The starting design was a nanobody that sat against a DUF1643 domain-containing protein from Eubacteriales, using all three CDR loops and part of its framework. The structures and outcomes described here were computed rather than measured, so experiments might tell a different story.

Target sequence: MSMANTIETNSTVKTTAVFSKNRKDRYLLKAEWDSNKKSFAIIMTFPSSADELTLNQTTMLVSNEAIKNDFGSVSIVNVFSSINNEAPKIDKTNTSIVMRECENADTIIVAYGRNTSHEEEKRTF

Starting nanobody: QVQLVESGGGLVQTGDSLRLSCAASGRTFRIILMGWFRQAPGKERELVAAITTSDGSTYYADFAKGRFTISRDNAKNMLYLRMSSLKPEDTAVYYCAALVLRRSGGSRTLEWYWGQGTQVTVSS

In silico complex, binder last:
Amino acid sequence: MSMANTIETNSTVKTTAVFSKNRKDRYLLKAEWDSNKKSFAIIMTFPSSADELTLNQTTMLVSNEAIKNDFGSVSIVNVFSSINNEAPKIDKTNTSIVMRECENADTIIVAYGRNTSHEEEKRTF
Amino acid sequence: QVQLVESGGGLVQTGDSLRLSCAASGRTFRIILMGWFRQAPGKERELVAAITTSDGSTYYADFAKGRFTISRDNAKNMLYLRMSSLKPEDTAVYYCAALVLRRSGGSRTLEWYWGQGTQVTVSS
Repeated sequence: MSMANTIETNSTVKTTAVFSKNRKDRYLLKAEWDSNKKSFAIIMTFPSSADELTLNQTTMLVSNEAIKNDFGSVSIVNVFSSINNEAPKIDKTNTSIVMRECENADTIIVAYGRNTSHEEEKRTF
Repeated sequence: QVQLVESGGGLVQTGDSLRLSCAASGRTFRIILMGWFRQAPGKERELVAAITTSDGSTYYADFAKGRFTISRDNAKNMLYLRMSSLKPEDTAVYYCAALVLRRSGGSRTLEWYWGQGTQVTVSS
């Protein structure tokens, strides 16, 4: 057998998405890979069309940064829940979920997606 | 807390321009986003425009794109909405709003603060 010089590793990530029934609003996108580590929440402005299986570039970058900094989960929430900026309004369900995730997180980052190097983009409360 | 005071509303004619102002005071350093909302009688309050405090990114409702401009003077804690090409359907009470992230009683909170509103009436 010529497989003797290989190693196999495995990982599990539980992803959760919370949508409105008509799927025009996304309230939460969460990924968990290690419950023994600190939790991380990020507040963005508007959700993309990403879900628990279909990731976009922003979701991947945020998750990779959380892993790199030894977090065990990331919660992505938004100021406005309307997907693709369609008919944005303040949604009470969104507000409740954002507050819950921020209260449960060990670290909160406020990020706006255009610049990732500014001090104002990463505020811990 | 944060206090918001709007000004600049009034009665104008179709096609006119108008600039709304909002003075923010109090604990303004915790504001993460500011915006203008409007509410016509019998309708839900809707977003007009928003601006982030970090990098000044702006967002506009579809009806506002191309006609309205949101801006912020960080040094003076002032928020502005310049409205041009006004239409009768823009008639509403316009509210200044600020989203604040703060620590309260050991918990973190995210809360909207609102001004009293300023009436904009656009006649045909």

Residues are numbered sequentially along each chain, not by an antibody scheme, and every mutation was in the binder.

The binder's Leu33, Phe37, Leu47, Leu99, Trp112 and Trp114 covered a hydrophobic patch formed by target loop residues Val79, Phe80, Pro88 and Ile90. Beside it, framework Glu44 made a salt bridge with target Lys89. Ile32 in CDR1 rested on target Val110, while CDR2 lay against the target's Thr45, Phe46 and Tyr112. CDR3 reached along the target helix bearing Val98 and Glu103, and on to target Ile108 and Phe125.

## Mutant 1

Phe29Glu, Ser57Arg and Trp112Val together were predicted to diminish binding sharply. Binder Phe29 had only grazed the target and Ser57 had no steady contact, but Trp112 had lain against target Val79, Phe80 and Ile90. A small valine probably could not cover that patch, although the mutant could not be placed reliably enough to check. The starting design remained the running best.

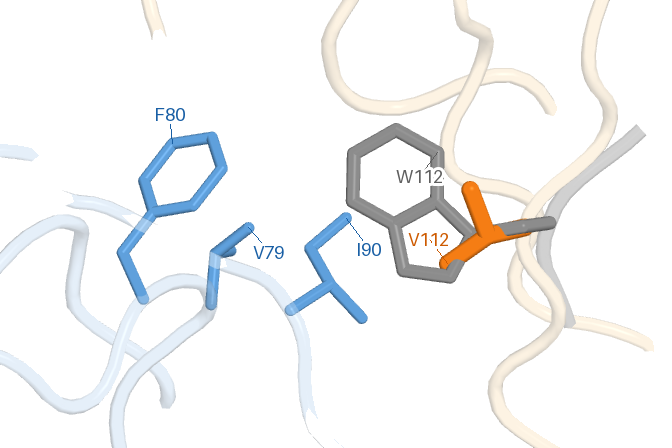
Trp112Val beside target Val79, Phe80 and Ile90, with the old side chain gray, the new one orange and target residues blue. Dashes in these pictures mark polar contacts in a single prediction; some don't hold up in repeat predictions, and the text doesn't count them.

## Mutant 2

With Thr52Glu, Ser107Arg and Arg108Val, predicted affinity increased. In CDR2, position 52 traded packing against target Tyr112 for a hydrogen bond to target Thr45. In CDR3, Arg107 turned a hydrogen bond with target Glu103 into a salt bridge. Binder Arg108 had reached the target's Ala105 backbone and Ile108, whereas valine settled against helix residues Cys102 and Glu103, its backbone hydrogen-bonding to the latter.

A compact side chain next to a complementary charge may have suited this helix, though no mutation was tested alone. Binder Trp112 lost touch with target Val79, but all three mutations were carried forward as the running best.

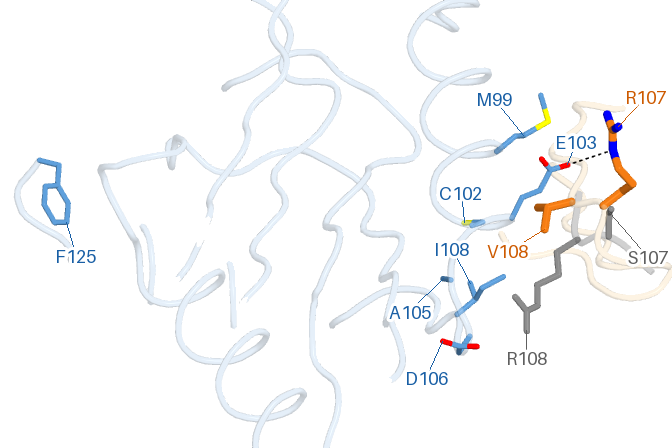
Arg108Val and Ser107Arg with target Cys102, Glu103, Ala105 and Ile108.

## Mutant 3

Thr53Trp, Ser54Glu and Val108Ile came out behind the running best in the prediction. In CDR2, position 53 still found no steady partner, while Glu54 gained contact with target Tyr112. The new isoleucine kept valine's helix contacts and also reached target Ile108, and binder Glu44 regained a lapsed salt bridge with target Lys89. These added contacts did not explain the decline.

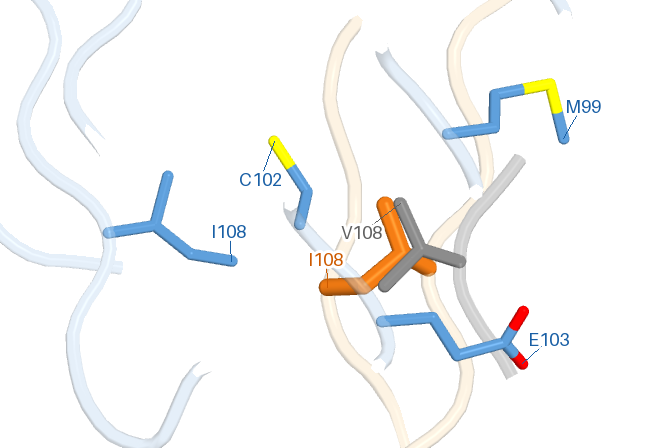
Val108Ile near target Met99, Cys102, Glu103 and Ile108.

## Mutant 4

Glu52Phe with Val108Lys was expected to hurt badly. Binder Phe52 leaned on target Tyr112 but could not supply glutamate's hydrogen bond to target Thr45. Binder Lys108 left the helix for the target's Asp106 backbone and Ile108. The pose shifted, and binder Leu33 and Leu101 came away from target Phe80 and Ile43, respectively. One or both replaced residues may therefore have helped to seat the nanobody.

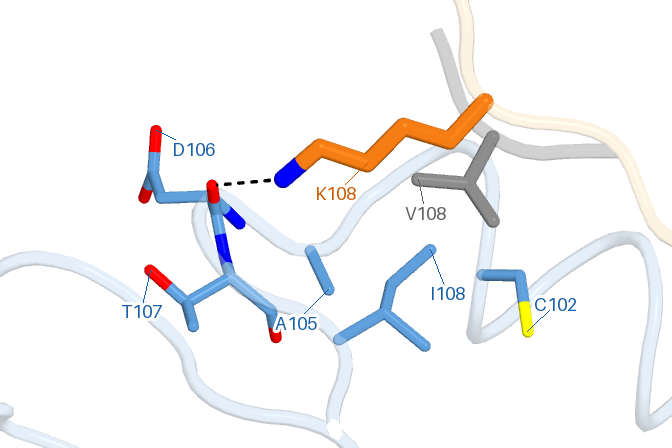
Val108Lys near target Cys102, Asp106 and Ile108, with the old binder laid onto the new pose.

## Mutant 5

Ser54Glu and Arg103Thr came out ahead in the prediction. Binder Glu54 lay against target Tyr112, where serine had made no lasting contact. In CDR3, Arg103 had been touching the target's Ala105 backbone and Ile108; threonine instead nestled against the target's strand residue Glu121 and hydrogen-bonded to it, a natural pairing for a hydroxyl and a carboxylate.

The pose shifted, adding a backbone-to-backbone hydrogen bond between binder Leu47 and target Pro88 and restoring the salt bridge from binder Glu44 to target Lys89. Ser54Glu had also appeared in mutant 3, which hinted at a role for Thr103 without isolating it. Both mutations joined the running best.

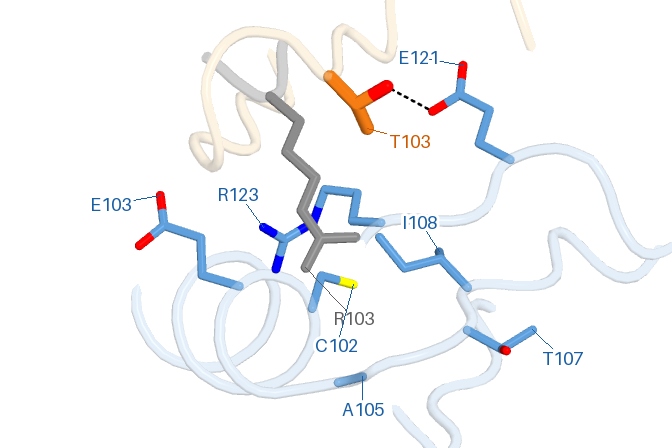
Arg103Thr with target Ala105, Ile108, Glu121 and Arg123.

## Mutant 6

After Thr103Arg, Leu110Gly and Glu111Asp, all in CDR3, predicted binding was greatly reduced. Arg103 formed a salt bridge with target Glu121, but glycine gave up leucine's contact with target Val98, and position 111 stayed unengaged. Binder Ile32 and Asp55 also slipped off target Val110 and Tyr112, and binder Val108 lost its backbone hydrogen bond. Glycine removes hydrophobic surface and adds flexibility, which may have outweighed the new charge pair.

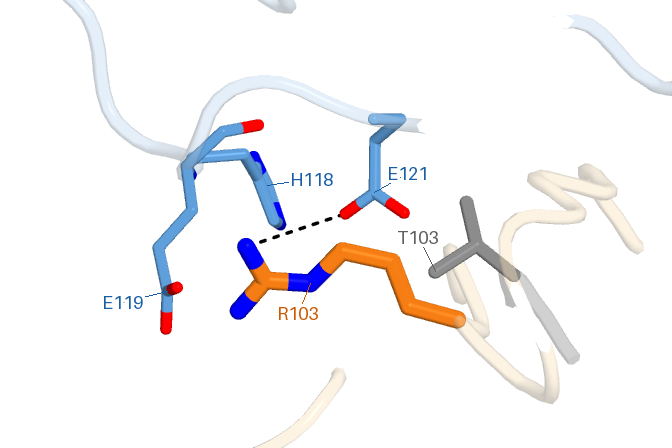
Thr103Arg near target His118, Glu119 and Glu121, with the old binder laid onto the new pose.

## Mutant 7

Ile32Thr, Thr103Lys and Arg107Ala were predicted to diminish binding. Binder position 32 left target Val110 to touch and hydrogen-bond with target Tyr112, while position 103 exchanged target Glu121 for Phe125. Alanine removed little visible contact, since binder Arg107 by now only brushed target Glu103. The framework gained contacts, but binder Glu54 and Asp55 parted from Tyr112 and Val108 lost its backbone bond. Polar threonine was plausibly a poorer partner than isoleucine for the target's valine.

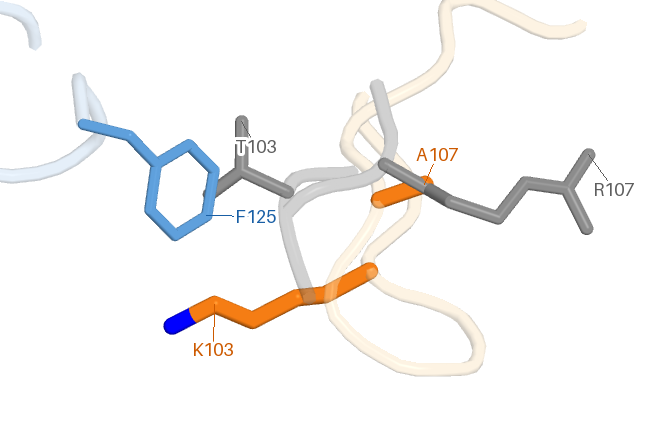
Thr103Lys and Arg107Ala with target Phe125, the old binder laid onto the new pose.

## Mutant 8

The combination of Thr53Tyr, Asp55Phe and Val108Arg fell far behind in the prediction. In CDR2, Tyr53 made no steady contact, and Phe55 lay on target Tyr112 as aspartate had. Binder Arg108 kept the backbone bond to target Glu103 but abandoned the helix packing, stretching to target Ala105, Asp106, Ile108 and Phe125. Binder Thr103 meanwhile lost target Glu121, suggesting that the long arginine rearranged CDR3 at a cost.

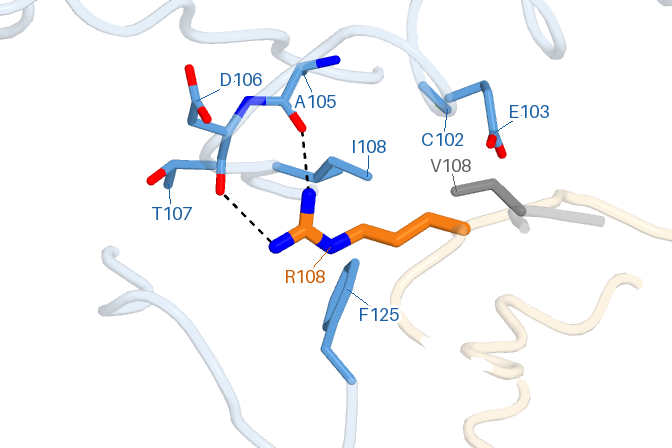
Val108Arg among target Glu103, Ala105, Asp106, Ile108 and Phe125.

## Mutant 9

With Ile32Val and Glu111Asp, predicted affinity decreased steeply. Each mutation removed just one carbon. Binder Val32 touched target Tyr112 in place of Val110, and position 111 again had no steady partner. Elsewhere, binder Val108 lost its hold on target Glu103, and binder Leu110 moved from target Val98 to Ile43. Even conservative changes could apparently disturb packing across the interface.

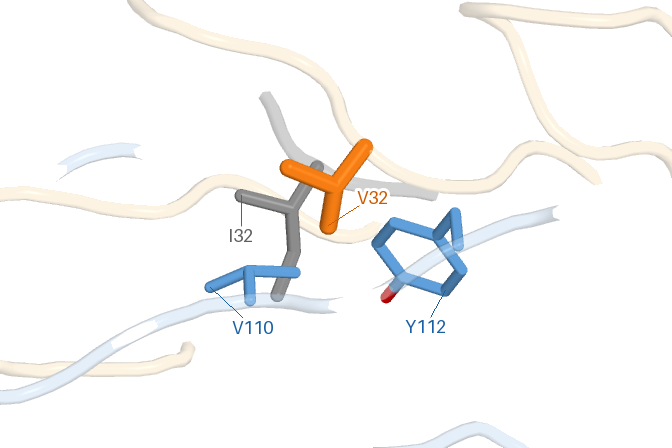
Ile32Val with target Val110 and Tyr112.

## Mutant 10

Glu54Pro, Asp55His and Gly106Phe left predicted binding essentially unchanged. Both new CDR2 residues still rested on target Tyr112, so that contact seemed not to require a negative charge. In CDR3, Phe106 lost glycine's backbone hydrogen bond to target Arg123 and merely skimmed target Glu103. These positions may have been tolerant, or gains and losses may have cancelled. The running best stayed as it was.

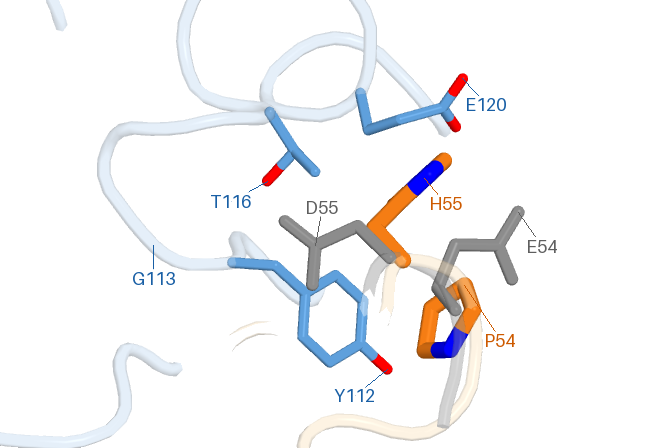
Asp55His and Glu54Pro near target Tyr112, Gly113, Thr116 and Glu120.

## Mutant 11

Pairing Leu99Phe with Arg102Val in CDR3 was expected to hurt severely. Phenylalanine kept leucine's contact with target Val79, and position 102 had no steady contact before or after. However, binder Thr103 lost target Glu121, and the backbone bond between binder Leu47 and target Pro88 disappeared. The damage may have been indirect, through a change in loop shape.

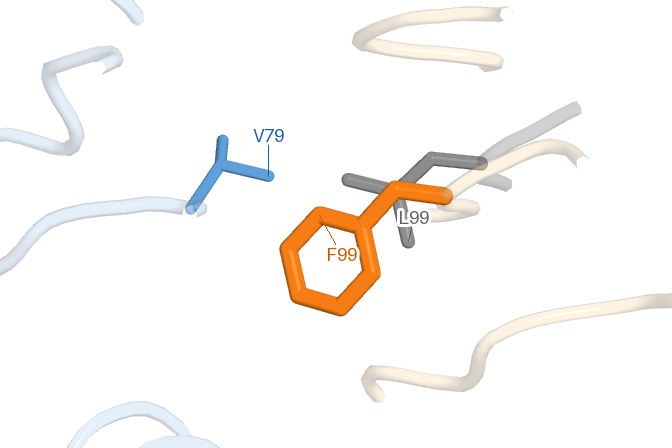
Leu99Phe beside target Val79.

## Mutant 12

Leu33Phe, Val108Ile and Thr109Asn came out far behind in the prediction. In the running best, Leu33 met target Phe80, Val108 fitted against the target helix, and Thr109 lightly touched target Met99. The mutant had no dependable pose, so its contacts were unknown. Extra bulk at two packed positions was one possible cause.

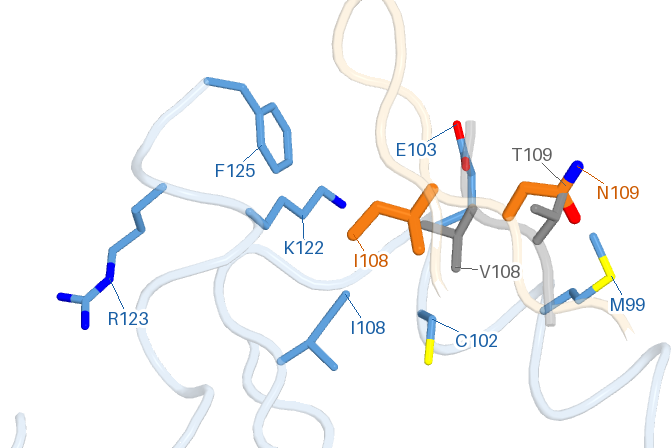
Val108Ile and Thr109Asn with target Met99, Cys102, Glu103 and Ile108.

## Mutant 13

When Phe29Gln, Tyr59Phe and Trp112Leu were combined, predicted affinity dropped sharply. Binder Phe29 had lacked a steady contact, but Tyr59 had covered target Thr45 and Phe46, and Trp112 had covered target Phe80 and Ile90. No trustworthy pose emerged. As in mutant 1, shrinking the tryptophan was a reasonable suspect, though the other mutations could not be cleared.

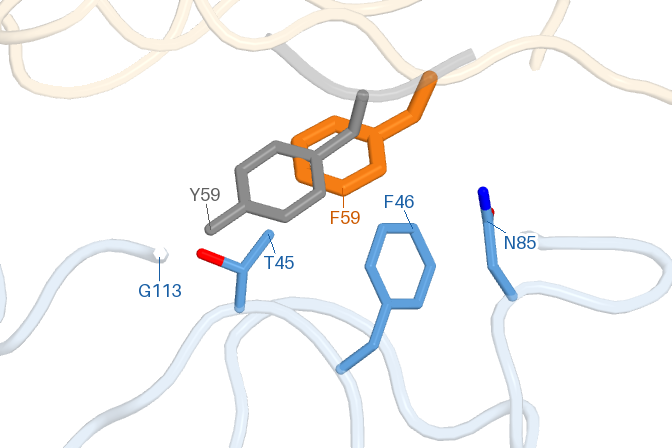
Tyr59Phe near target Thr45, Phe46, Asn85 and Gly113.

## Mutant 14

Ile32Val plus Leu110Gly was predicted to diminish binding greatly. The original side chains had met target Val110 and Val98, respectively, and with both trimmed the nanobody could not be placed with confidence. Each mutation had earlier been accompanied by Glu111Asp. A large loss without it suggested that at least one of these hydrophobic contacts mattered.

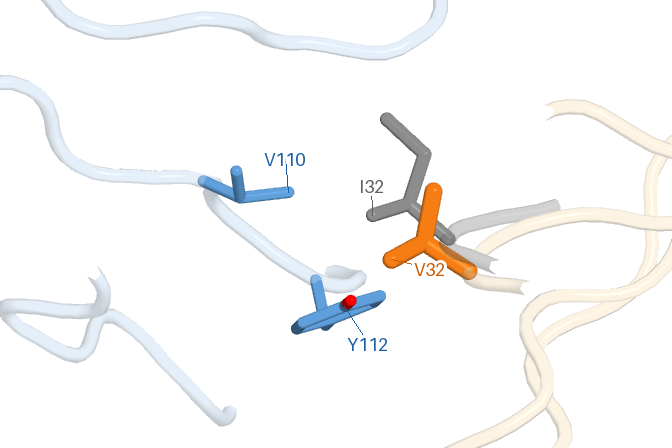
Ile32Val near target Val110 and Tyr112, with the mutant laid onto the earlier design's pose.

## Mutant 15

With Leu99Phe and Glu111Asp, predicted binding was reduced. Binder Phe99 still met target Val79, Asp111 just reached target Thr95, and binder Arg30 and Leu110 gained packing, so the contacts did not account for the loss. It was milder than in mutants 9 and 11, hinting that Ile32Val and Arg102Val had contributed to those larger drops.

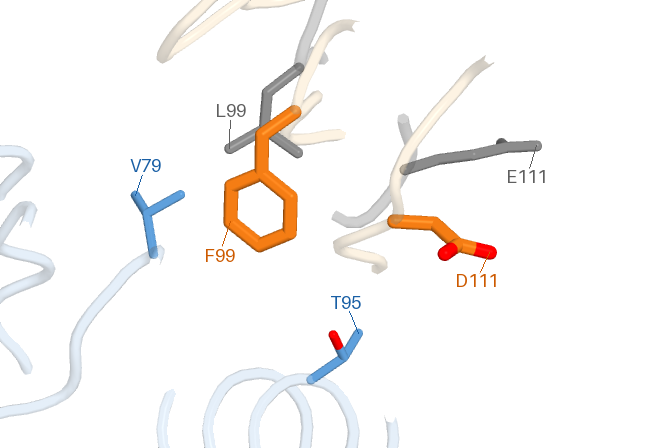
Leu99Phe and Glu111Asp with target Val79 and Thr95.

## Mutant 16

Glu52His, Tyr59Val and Trp112Val were expected to hurt a great deal. In the running best, Glu52 hydrogen-bonded to target Thr45 and the Gly113 backbone while leaning on target Tyr112. Binder Tyr59 and Trp112 offered broad aromatic faces to the target's loops. The mutant gave no reliable pose, perhaps because it altered that polar network and removed both aromatic side chains at once.

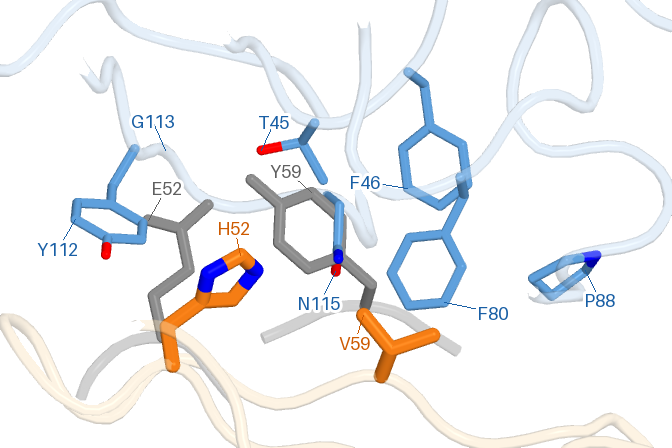
Glu52His and Tyr59Val among target Thr45, Phe46, Tyr112 and Gly113.

## What the predictions favored

The best design overall was mutant 5, carrying Thr52Glu, Ser54Glu, Arg103Thr, Ser107Arg and Arg108Val. It came out far ahead of the start in the prediction, and its interface was modelled with moderate confidence.

Final nanobody: QVQLVESGGGLVQTGDSLRLSCAASGRTFRIILMGWFRQAPGKERELVAAIETEDGSTYYADFAKGRFTISRDNAKNMLYLRMSSLKPEDTAVYYCAALVLRTSGGRVTLEWYWGQGTQVTVSS

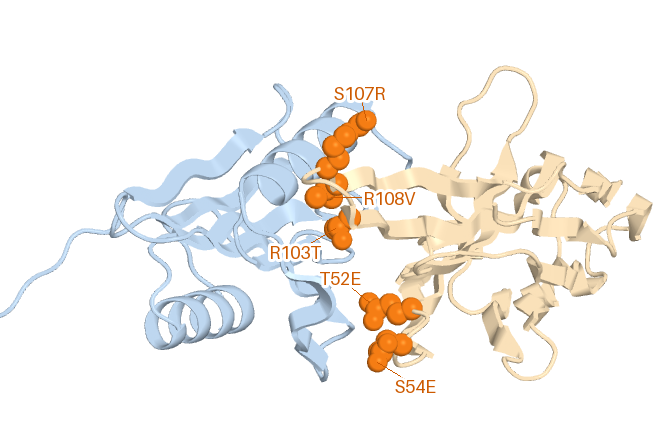
The final complex, with the target pale blue, the binder pale orange and side chains that differ from the start as orange spheres.

The predictions favored a binder that kept the target's hydrophobic surfaces covered. Binder Leu33, Phe37, Leu47, Leu99, Trp112 and Trp114 occupied the patch around target Phe80 and Ile90, while full-sized aliphatic residues at binder positions 32 and 110 met target Val110 and Val98. Binder Tyr59 supplied an aromatic face for target Thr45 and Phe46.

Around that core, they favored a hydrogen-bond acceptor at position 52 for target Thr45 and Gly113, a small hydroxyl-bearing residue at 103 for target Glu121, and a compact valine at 108 against the helix. Binder Arg30 and Glu44 added salt bridges to target Glu120 and Lys89. Binder positions 54, 55 and 106 appeared more open to change.

The predictions argued against shrinking binder residues 32, 110 or 112, enlarging 99, or placing a long, positively charged side chain at 108. Since mutations always came in groups, these preferences remained inferences, but new contacts repeatedly failed to raise predicted affinity when established ones were lost elsewhere.